Side-chain changes in a nanobody modelled against a ribonuclease P protein

The target is the protein component of ribonuclease P from Candidatus Woykebacteria, and the sequence used may be one domain of it.

Target sequence: MLPKDKRLNLKREISRIKKFGRRIESPLFSLLILDSSENPTKIGTITSSKLGGAVERNKARRVLSNLVEKNYGQLPVGVKIVLIAKKMLLESNNEEINAQFNSVLSKIHRRY

The site spans two helical stretches of the target, Lys70 to Gln74 and Asn102 to His109, together with loop residues Thr41, Leu75 to Val77, Arg110 and Arg111. The binder is a nanobody (VHH) of 114 residues.

Starting design: QVQLVETGGGLVQPGGSLRLSCTASGFTGNNYALTWYRQAPGKQRELVAVILFSTNEINYTDSVRGRFTISRDNTKNMVYLQMNSLKPEDTAVYYCNVGQNPSWGQGTQVTVSS

A model of the two together, with the target as the first chain:
């Protein structure tokens, strides 16, 4: 789990990120990214009741947290990122999850 | 401790070339991106080029694509930015950053002027 200063306050931030951020889709999750010029880069996760009960939401949260911790050093500086779990995340193995994150990571760094 | 030193800036005429160097040390593993940024006076720092160490994927901002080339020499802990066909709008202080390092180097000034 990331340190508290790298965690996004979703209650305060999500509306702006949804409105102005760039959305990148994968089969396992959606990613929102907004350039903020604020350090450090902050990340939040969303796990909804559409995933199932508390066990399913906790599992999804753990999977996304681990992905974020592993890949933090590969993210751009000064951004805000929200990952939104999809049900398929819970049905995928680590190899599929890592492959999809690497694909999204490549799209994060494209600047057009 | 992460150390970042940018060198290679200077004054060149439009159409000229420069090669910037970034010495980056104090890392283990491959889960890092190295990114070149630039900052013109009065403007926000902007991304120029990135190399992902885990995959060796490279990307550029549109305004430099085809003119700038990022490359890495792992044996010397060096990353380079070859800048060709320089334009006045490329004038800025250039910075490198690795792995979300909160400390920026001093940068290296690039000035493109006739």
């Amino acid at each position: 789990m990331l340190p508290k200063d790298k965690r996004l306050n979703l209650k305060r931030e999500i509306s702006r990120i949804k409105k102005f951020g760039r959305r990148i889709e994968s089969p396992l999750f959606s990613l929102l990214i907004l350039d903020s010029s604020e350090n450090p880069t902050k990340i939040g996760t969303i796990t909804s009741s559409k995933l199932g009960g508390a066990v399913e939401r906790n599992k999804a949260r753990r999977v996304l947290s681990n992905l974020v911790e592993k890949n933090y050093g590969q993210l751009p500086v000064g951004v805000k990122i929200v990952l939104i779990a999809k049900k398929m995340l819970l049905e995928s193995n680590n190899e599929e999850i890592n492959a999809q994150f690497n694909s999204v990571l490549s799209k994060i760094h494209r600047r057009y | 401790q992460v150390q970042l030193v940018e060198t290679g800036g200077g004054l060149v005429q439009p159409g000229g070339s420069l090669r910037l160097s970034c010495t980056a040390s104090g890392f283990t593993g491959n889960n890092y991106a190295l990114t070149w940024y630039r900052q013109a006076p009065g403007k926000q720092r902007e991304l120029v080029a990135v190399i992902l160490f885990s995959t060796n994927e490279i990307n550029y901002t549109d305004s430099v694509r085809g003119r700038f080339t990022i490359s890495r020499d792992n044996t010397k802990n060096m990353v380079y930015l070859q800048m060709n066909s320089l334009k006045p709008e490329d004038t800025a202080v250039y910075y490198c950053n690795v792995g979300q390092n909160p400390s920026w180097g001093q940068g290296t000034q690039v000035t493109v002027s006739s």

All structures and outcomes here are computed, and no affinity has been measured. Residues are numbered sequentially along each chain, without an antibody numbering scheme. Every change is made in the binder, and each trial is built on and compared with the current lead, initially the starting design.

Trial 1. The N31I variant's predicted affinity for the target is far lower than that of the current lead. Binder Asn31, in CDR1, hydrogen-bonds to the backbone of target Lys70. With isoleucine there, the complex cannot be modelled with confidence. A branched hydrocarbon may be a poor substitute for a small polar amide beside exposed backbone.

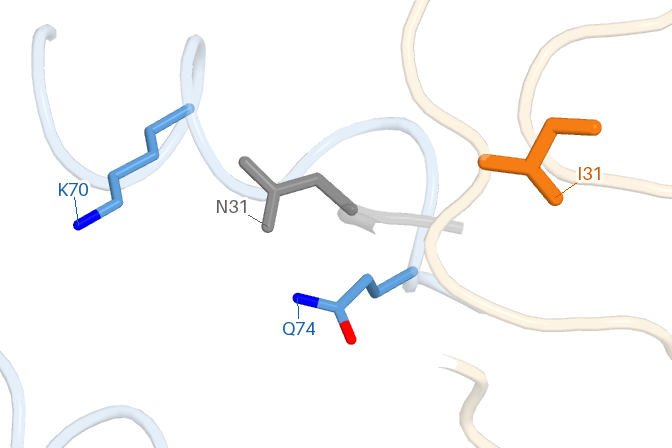
N31I near target Lys70 and Gln74, with the variant laid onto the earlier design's pose, the old side chain gray, the new one orange and target residues blue. Dashes in these pictures mark polar contacts in a single prediction; the discussion ignores those that don't recur across predictions.

Trial 2. What Y32P does, in the prediction, is sharply reduce binding. Binder Tyr32, in CDR1, only grazes target Gly73 and Gln74, yet the proline variant has no reliable placement. Proline restricts the backbone and lacks an amide hydrogen, so it may distort the loop where neighbouring binder Ala33 makes a main-chain hydrogen bond with target Gly73.

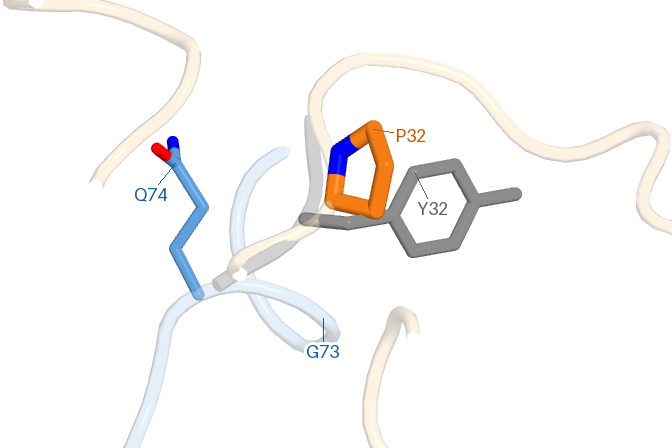
Y32P beside target Gly73 and Gln74.

Trial 3. With Y32T+N59W, the binder is predicted to grip the target far worse. Tyr32 has only marginal contacts, while binder Asn59, in CDR2, rests against target His109 and Arg110. The variant yields no trustworthy arrangement. Tryptophan could crowd that end of the site, or threonine could unsettle CDR1, and the trial cannot separate the two.

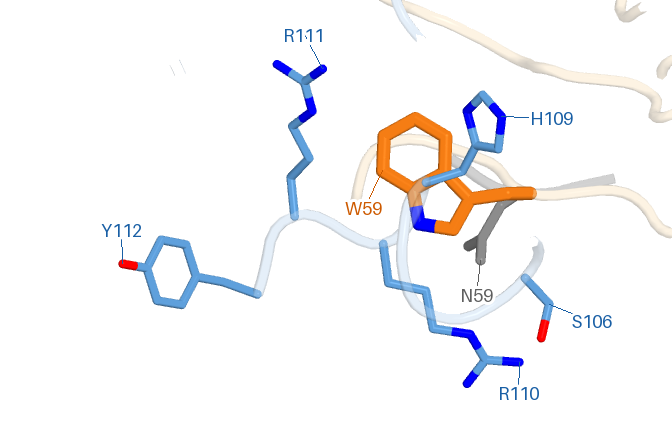
N59W with target Ser106, His109, Arg110, Arg111 and Tyr112.

Trial 4. If the binder takes on Y32H+Q100F, its engagement with the target is expected to be severely impaired. Binder Gln100, in CDR3, hydrogen-bonds to target Thr41 and to the backbone of Leu75 and Pro76, and lies against Tyr72 and Val77. The variant's position on the target is uncertain. Phenylalanine cannot make those bonds, which is a plausible cause, although histidine in place of the lightly engaged Tyr32 may contribute.

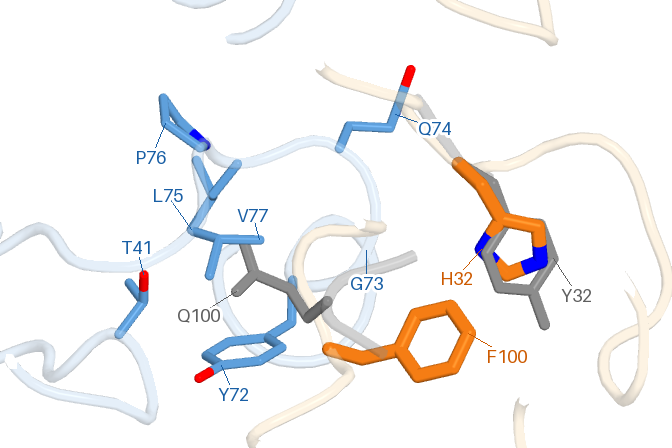
Q100F and Y32H with target Thr41 and Tyr72 through Val77.

Trial 5. Provided Q100D is present, the binder's predicted hold on the target loosens. The hydrogen bonds and packing of Gln100 give way to faint contact with target Tyr72 and Gly73. Aspartate is shorter, charged and unable to donate a hydrogen bond, which suggests that this recess needs the reach and neutral amide of glutamine.

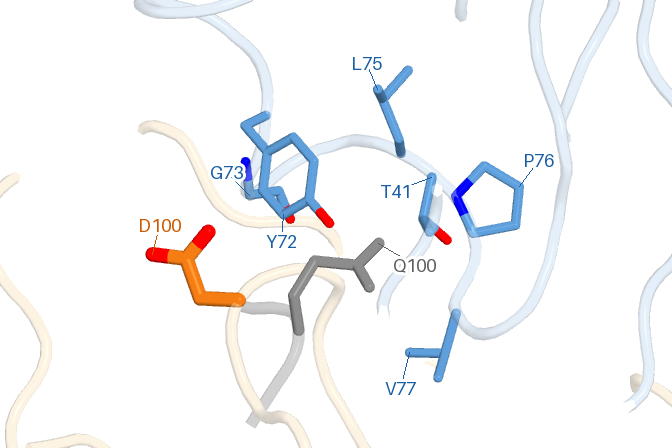
Q100D with target Thr41, Tyr72, Gly73, Leu75, Pro76 and Val77.

Trial 6. The Y32F+N97M double substitution reduces predicted affinity for the target. Binder Asn97, at the base of CDR3, just brushes target Val77, and Tyr32 is similarly peripheral to target Gly73 and Gln74. No dependable model of the complex emerges, and such light contacts do not explain the loss.

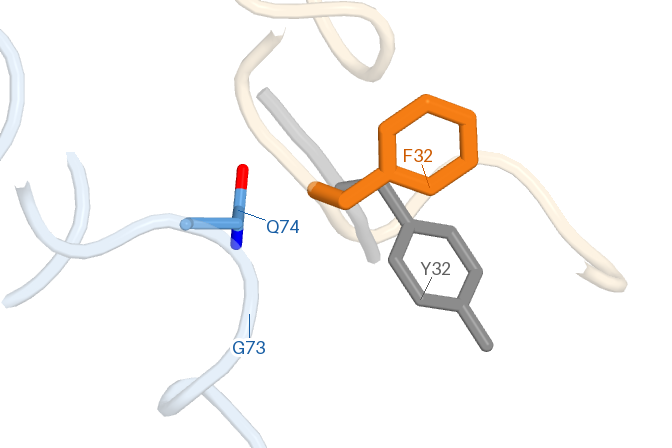
Y32F beside target Gly73 and Gln74.

Trial 7. The Y32F variant's computed affinity is about the same as that of the current lead. Phe32 settles more closely against target Gly73, while binder Gln100 loses its hydrogen bond to target Thr41. The tyrosine hydroxyl appears dispensable, which points to N97M, alone or in combination, as the liability in trial 6. The starting design remains the current lead.

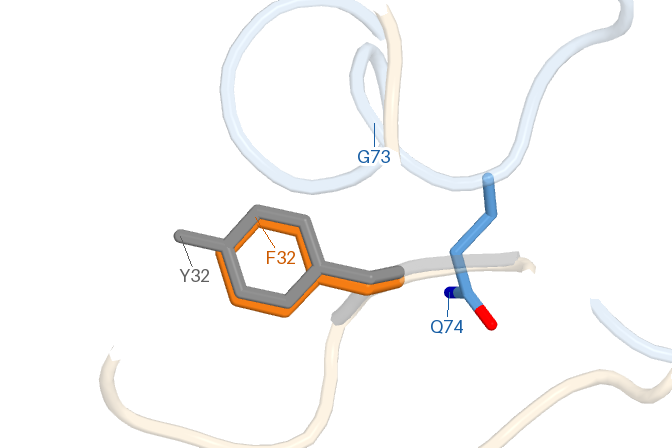
Y32F, as a single change, with target Gly73 and Gln74.

Trial 8. What L52I+G99Q does is greatly weaken predicted binding. Binder Leu52, in CDR2, sits against target Leu105 and His109, and binder Gly99, in CDR3, skims target Gly73. The variant cannot be placed reliably. Isoleucine branches nearer the backbone and may fit the helix less well, while glutamine adds bulk right beside binder Gln100. Either could be responsible.

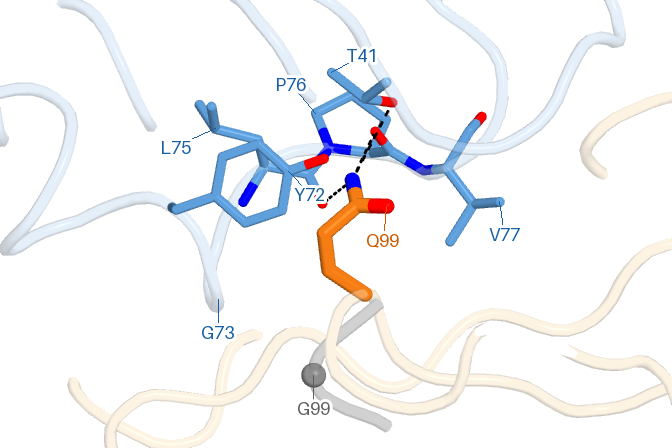
G99Q with target Thr41, Tyr72, Gly73, Leu75, Pro76 and Val77.

Trial 9. With V50T, the binder is predicted to grip the target better. Binder Val50, in CDR2, lies against target His109, whereas Thr50 makes only glancing contact. Threonine keeps the size and branching of valine while replacing a methyl with a hydroxyl, but the contacts do not account for the gain. V50T is carried forward in the current lead.

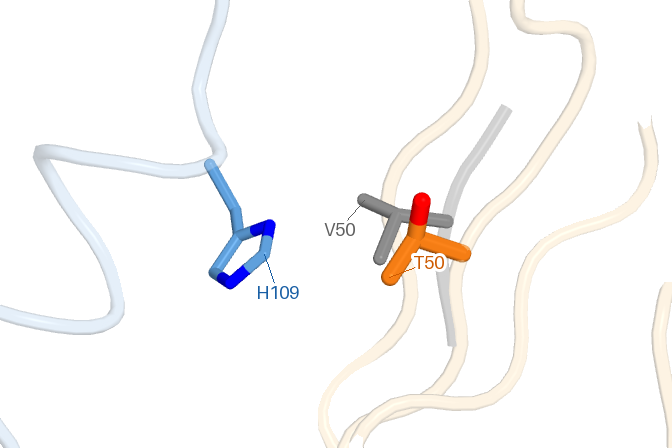
V50T beside target His109.

Trial 10. If the binder takes on N31T+G99P, its predicted engagement is heavily impaired. In the current lead, Asn31 bonds to the backbone of target Lys70 and nestles against Lys70 and Gln74, while Gly99 lightly meets target Gly73 and Val77. The variant has no well-defined binding position. Threonine may fit less well than asparagine, and proline may bend CDR3 away from its working shape, but neither effect is isolated.

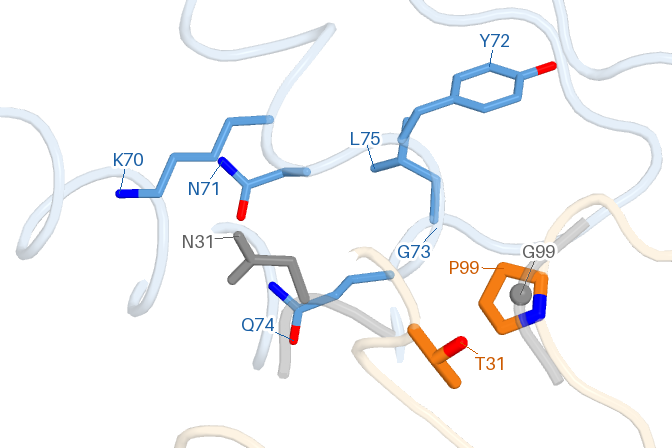
N31T and G99P with target Lys70 through Leu75, the variant laid onto the earlier design's pose.

Trial 11. Provided T55G is present, the binder's hold is expected to loosen greatly. Binder Thr55, in CDR2, leans on target Asn102, and without its side chain the modelled complex becomes unreliable. Glycine removes that contact surface and adds flexibility, so threonine may both meet the helix and steady the loop.

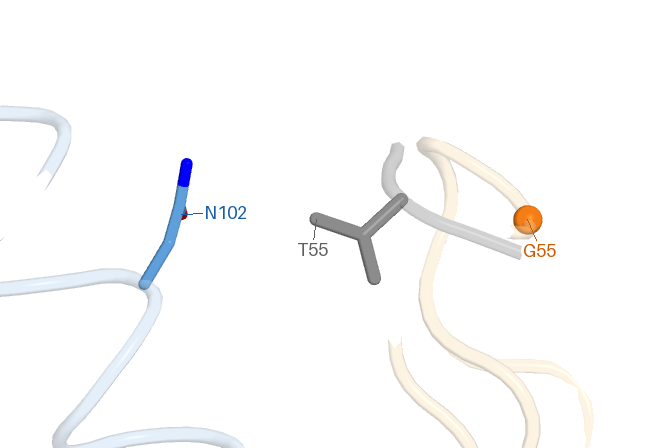
T55G beside target Asn102.

Trial 12. The E57F substitution enhances predicted affinity for the target. Binder Glu57, in CDR2, touches and hydrogen-bonds to target Ser106 and forms a salt bridge with Arg110. Phe57 gives up the polar bonds but spreads across Ser106, His109 and Arg110, and binder Asn59 gains a hydrogen bond to the backbone of target His109. A broad ring seems to serve this surface better than an ion pair, perhaps because water competes for exposed charges. The current lead becomes V50T+E57F.

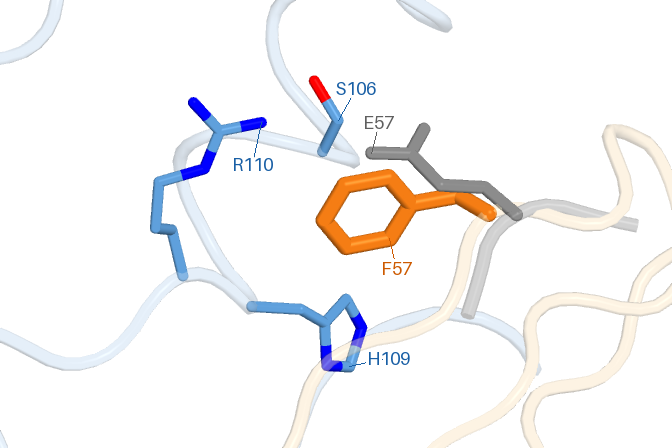
E57F with target Ser106, His109 and Arg110.

Trial 13. The T55N variant's modelled affinity is far lower than that of the current lead. Where Thr55 sits firmly against target Asn102, Asn55 only skirts Asn102 and Ser106. A new contact between binder Asn59 and target Arg110 does not compensate. Taken with the glycine result, this suggests that the compact, branched shape of threonine matters, and that polarity alone is insufficient.

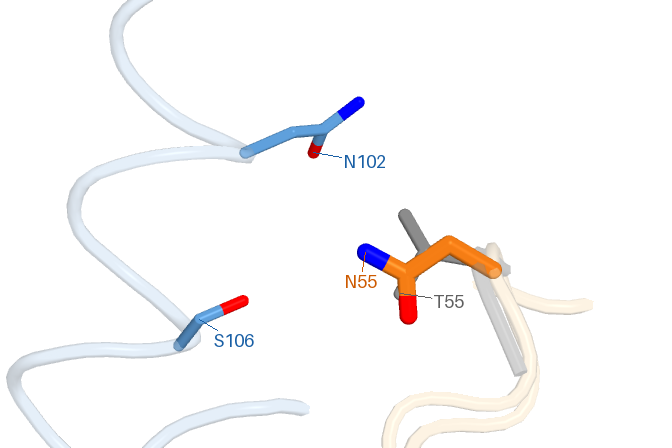
T55N with target Asn102 and Ser106.

Trial 14. What Y32Q+I58K does is leave predicted binding roughly as it was. Gln32 grazes target Gly73 and Gln74 just as tyrosine does. Binder position 58, in CDR2, has no persistent target contact as isoleucine or lysine, though neighbouring Asn59 gains contact with target Arg110. Position 32 apparently does not require a ring. Neither change is kept from this trial.

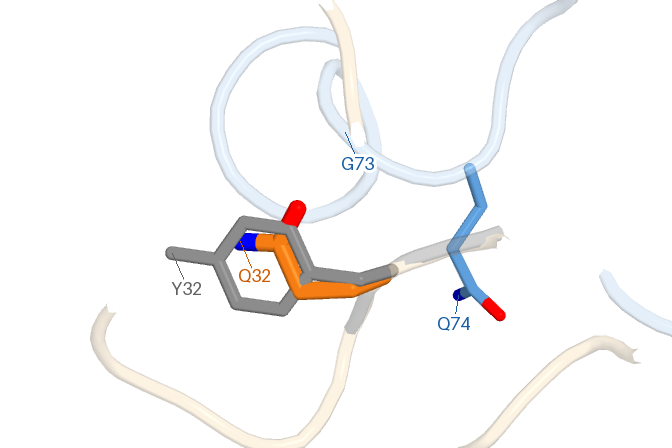
Y32Q beside target Gly73 and Gln74.

Trial 15. With I58K alone, the binder is predicted to grip the target about the same. Neither side chain engages the target consistently, which probably explains why exchanging a hydrocarbon for a positive charge matters so little. The current lead stays V50T+E57F.

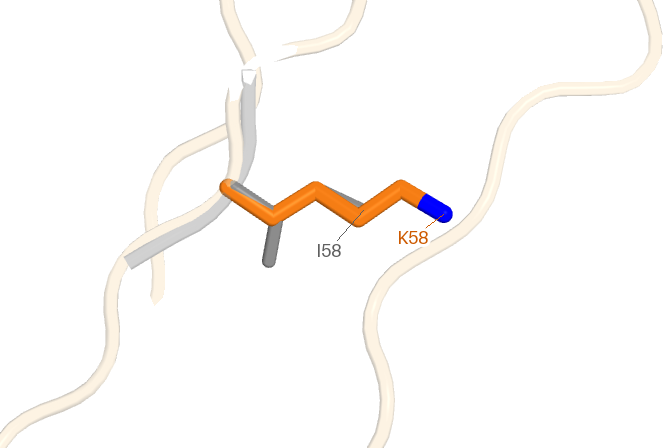
I58K, with no target residue close enough to be drawn.

Trial 16. If the binder takes on N31Y+F57D, its engagement is expected to be badly impaired. In the current lead, Asn31 rests on target Gln74, without its earlier hydrogen bond, and Phe57 covers target Ser106, His109 and Arg110. No convincing complex is obtained for the variant. Aspartate removes the ring favored in trial 12, and tyrosine may be too large at position 31, but their shares of the loss are unknown.

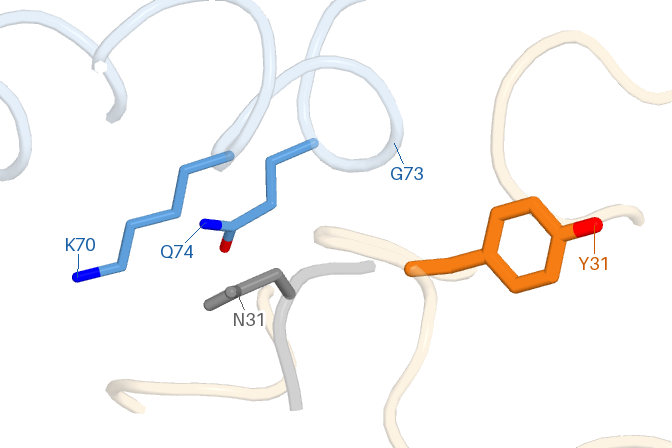
N31Y with target Lys70, Gly73 and Gln74, the variant laid onto the earlier design's pose.

Trial 17. Provided T50F is present, the binder's predicted hold loosens markedly. Thr50 scarcely reaches target His109, whereas Phe50 presses against His109 and Tyr112, and binder framework residue Leu47 also meets Tyr112. The added contact comes with a poorer result, possibly because a large ring disturbs the seating of the rest of the binder.

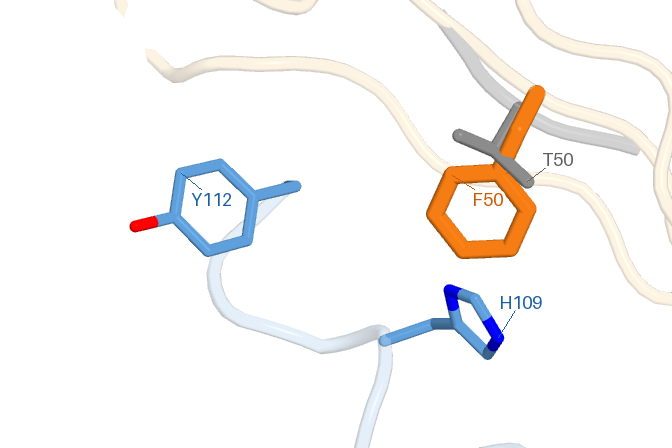
T50F with target His109 and Tyr112.

Trial 18. The A33L substitution strongly reduces predicted affinity for the target. Binder Ala33, in CDR1, forms a backbone-to-backbone hydrogen bond with target Gly73 and tucks against Gln74. With leucine, the binder's placement is unresolved. Such a bond requires close approach of the two chains, which a larger side chain probably obstructs.

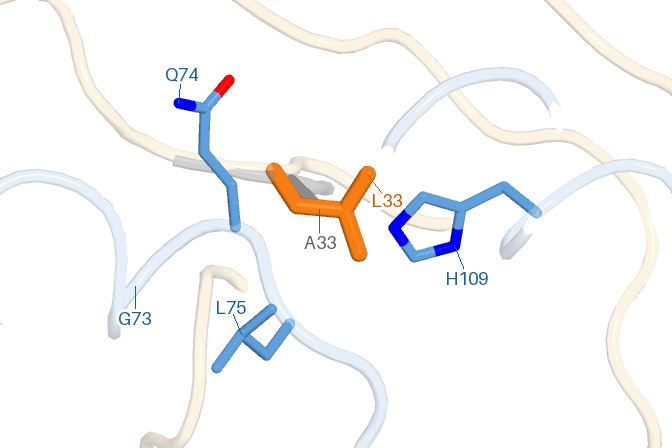
A33L with target Gly73, Gln74, Leu75 and His109.

Trial 19. The T50V+I58K variant's predicted affinity is higher than that of the current lead. Val50 restores close contact with target His109, Lys58 still has no lasting target partner, and binder Tyr32 now lies against target Gly73. Since I58K alone is neutral in trial 15, the return to valine is the likely source of the gain, at least alongside Lys58. This reverses the preference in trial 9, perhaps because Phe57 now also borders target His109 and makes the surroundings less polar. Both changes are kept.

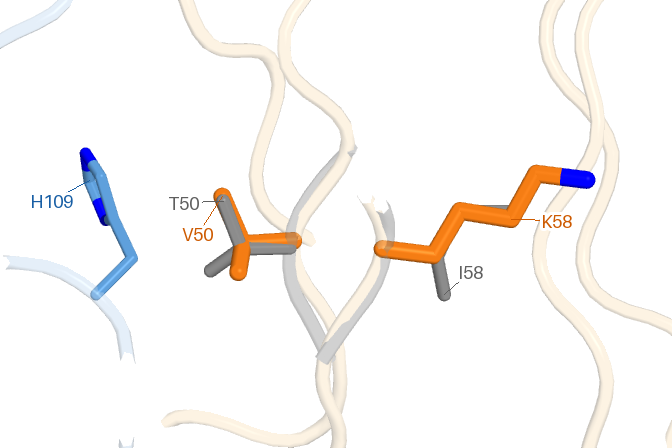
T50V and I58K, with target His109.

The trial 19 design is the best overall. It differs from the starting design by E57F+I58K, is predicted to bind far better, and has a confidently modelled interface.

Final design: QVQLVETGGGLVQPGGSLRLSCTASGFTGNNYALTWYRQAPGKQRELVAVILFSTNFKNYTDSVRGRFTISRDNTKNMVYLQMNSLKPEDTAVYYCNVGQNPSWGQGTQVTVSS

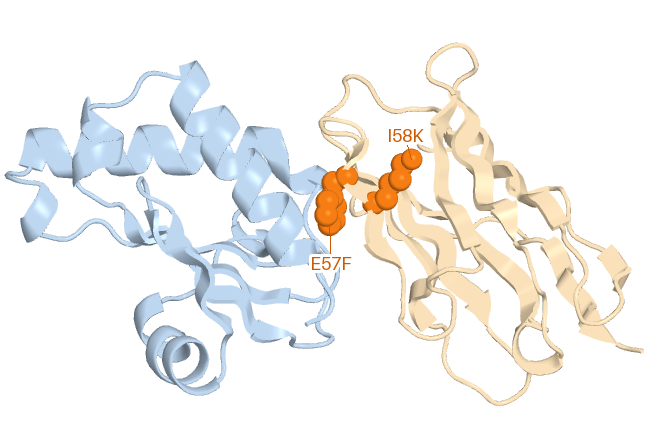
The whole final complex, with the target pale blue, the binder pale orange and side chains that differ from the start shown as orange spheres.

Along the target helix from Asn102 to His109, the predictions favor close, largely nonpolar packing by CDR2. Binder Phe57 covers target Ser106 and His109, and is preferred to glutamate. Binder Thr55 meets target Asn102 and is preferred to glycine or asparagine. Binder position 50 needs a small branched side chain beside target His109, with valine favored in the final context. Binder Leu52, against target Leu105 and His109, and Asn59, bonded to the His109 backbone, also carry the interface, although neither is varied alone.

Around target Lys70 to Val77, the predictions favor small or polar side chains and hydrogen bonds to the backbone. Binder Ala33 allows main-chain pairing with target Gly73, binder Asn31 fits against target Lys70 and Gln74, and binder Ser54, which is not varied, bonds to Gln74. Binder Gln100 supplies a long, neutral amide that reaches the backbone of target Leu75 and Pro76 while lying against Tyr72 and Val77.

The binder tolerates phenylalanine or glutamine at position 32 and lysine at 58. The predictions argue against isoleucine at 31, proline at 32, bulk at 33 or 50, and aspartate at 100. Asn97 and Gly99 are also best retained, with the caveat that they are altered only in paired changes, all of which score as weaker predicted binders.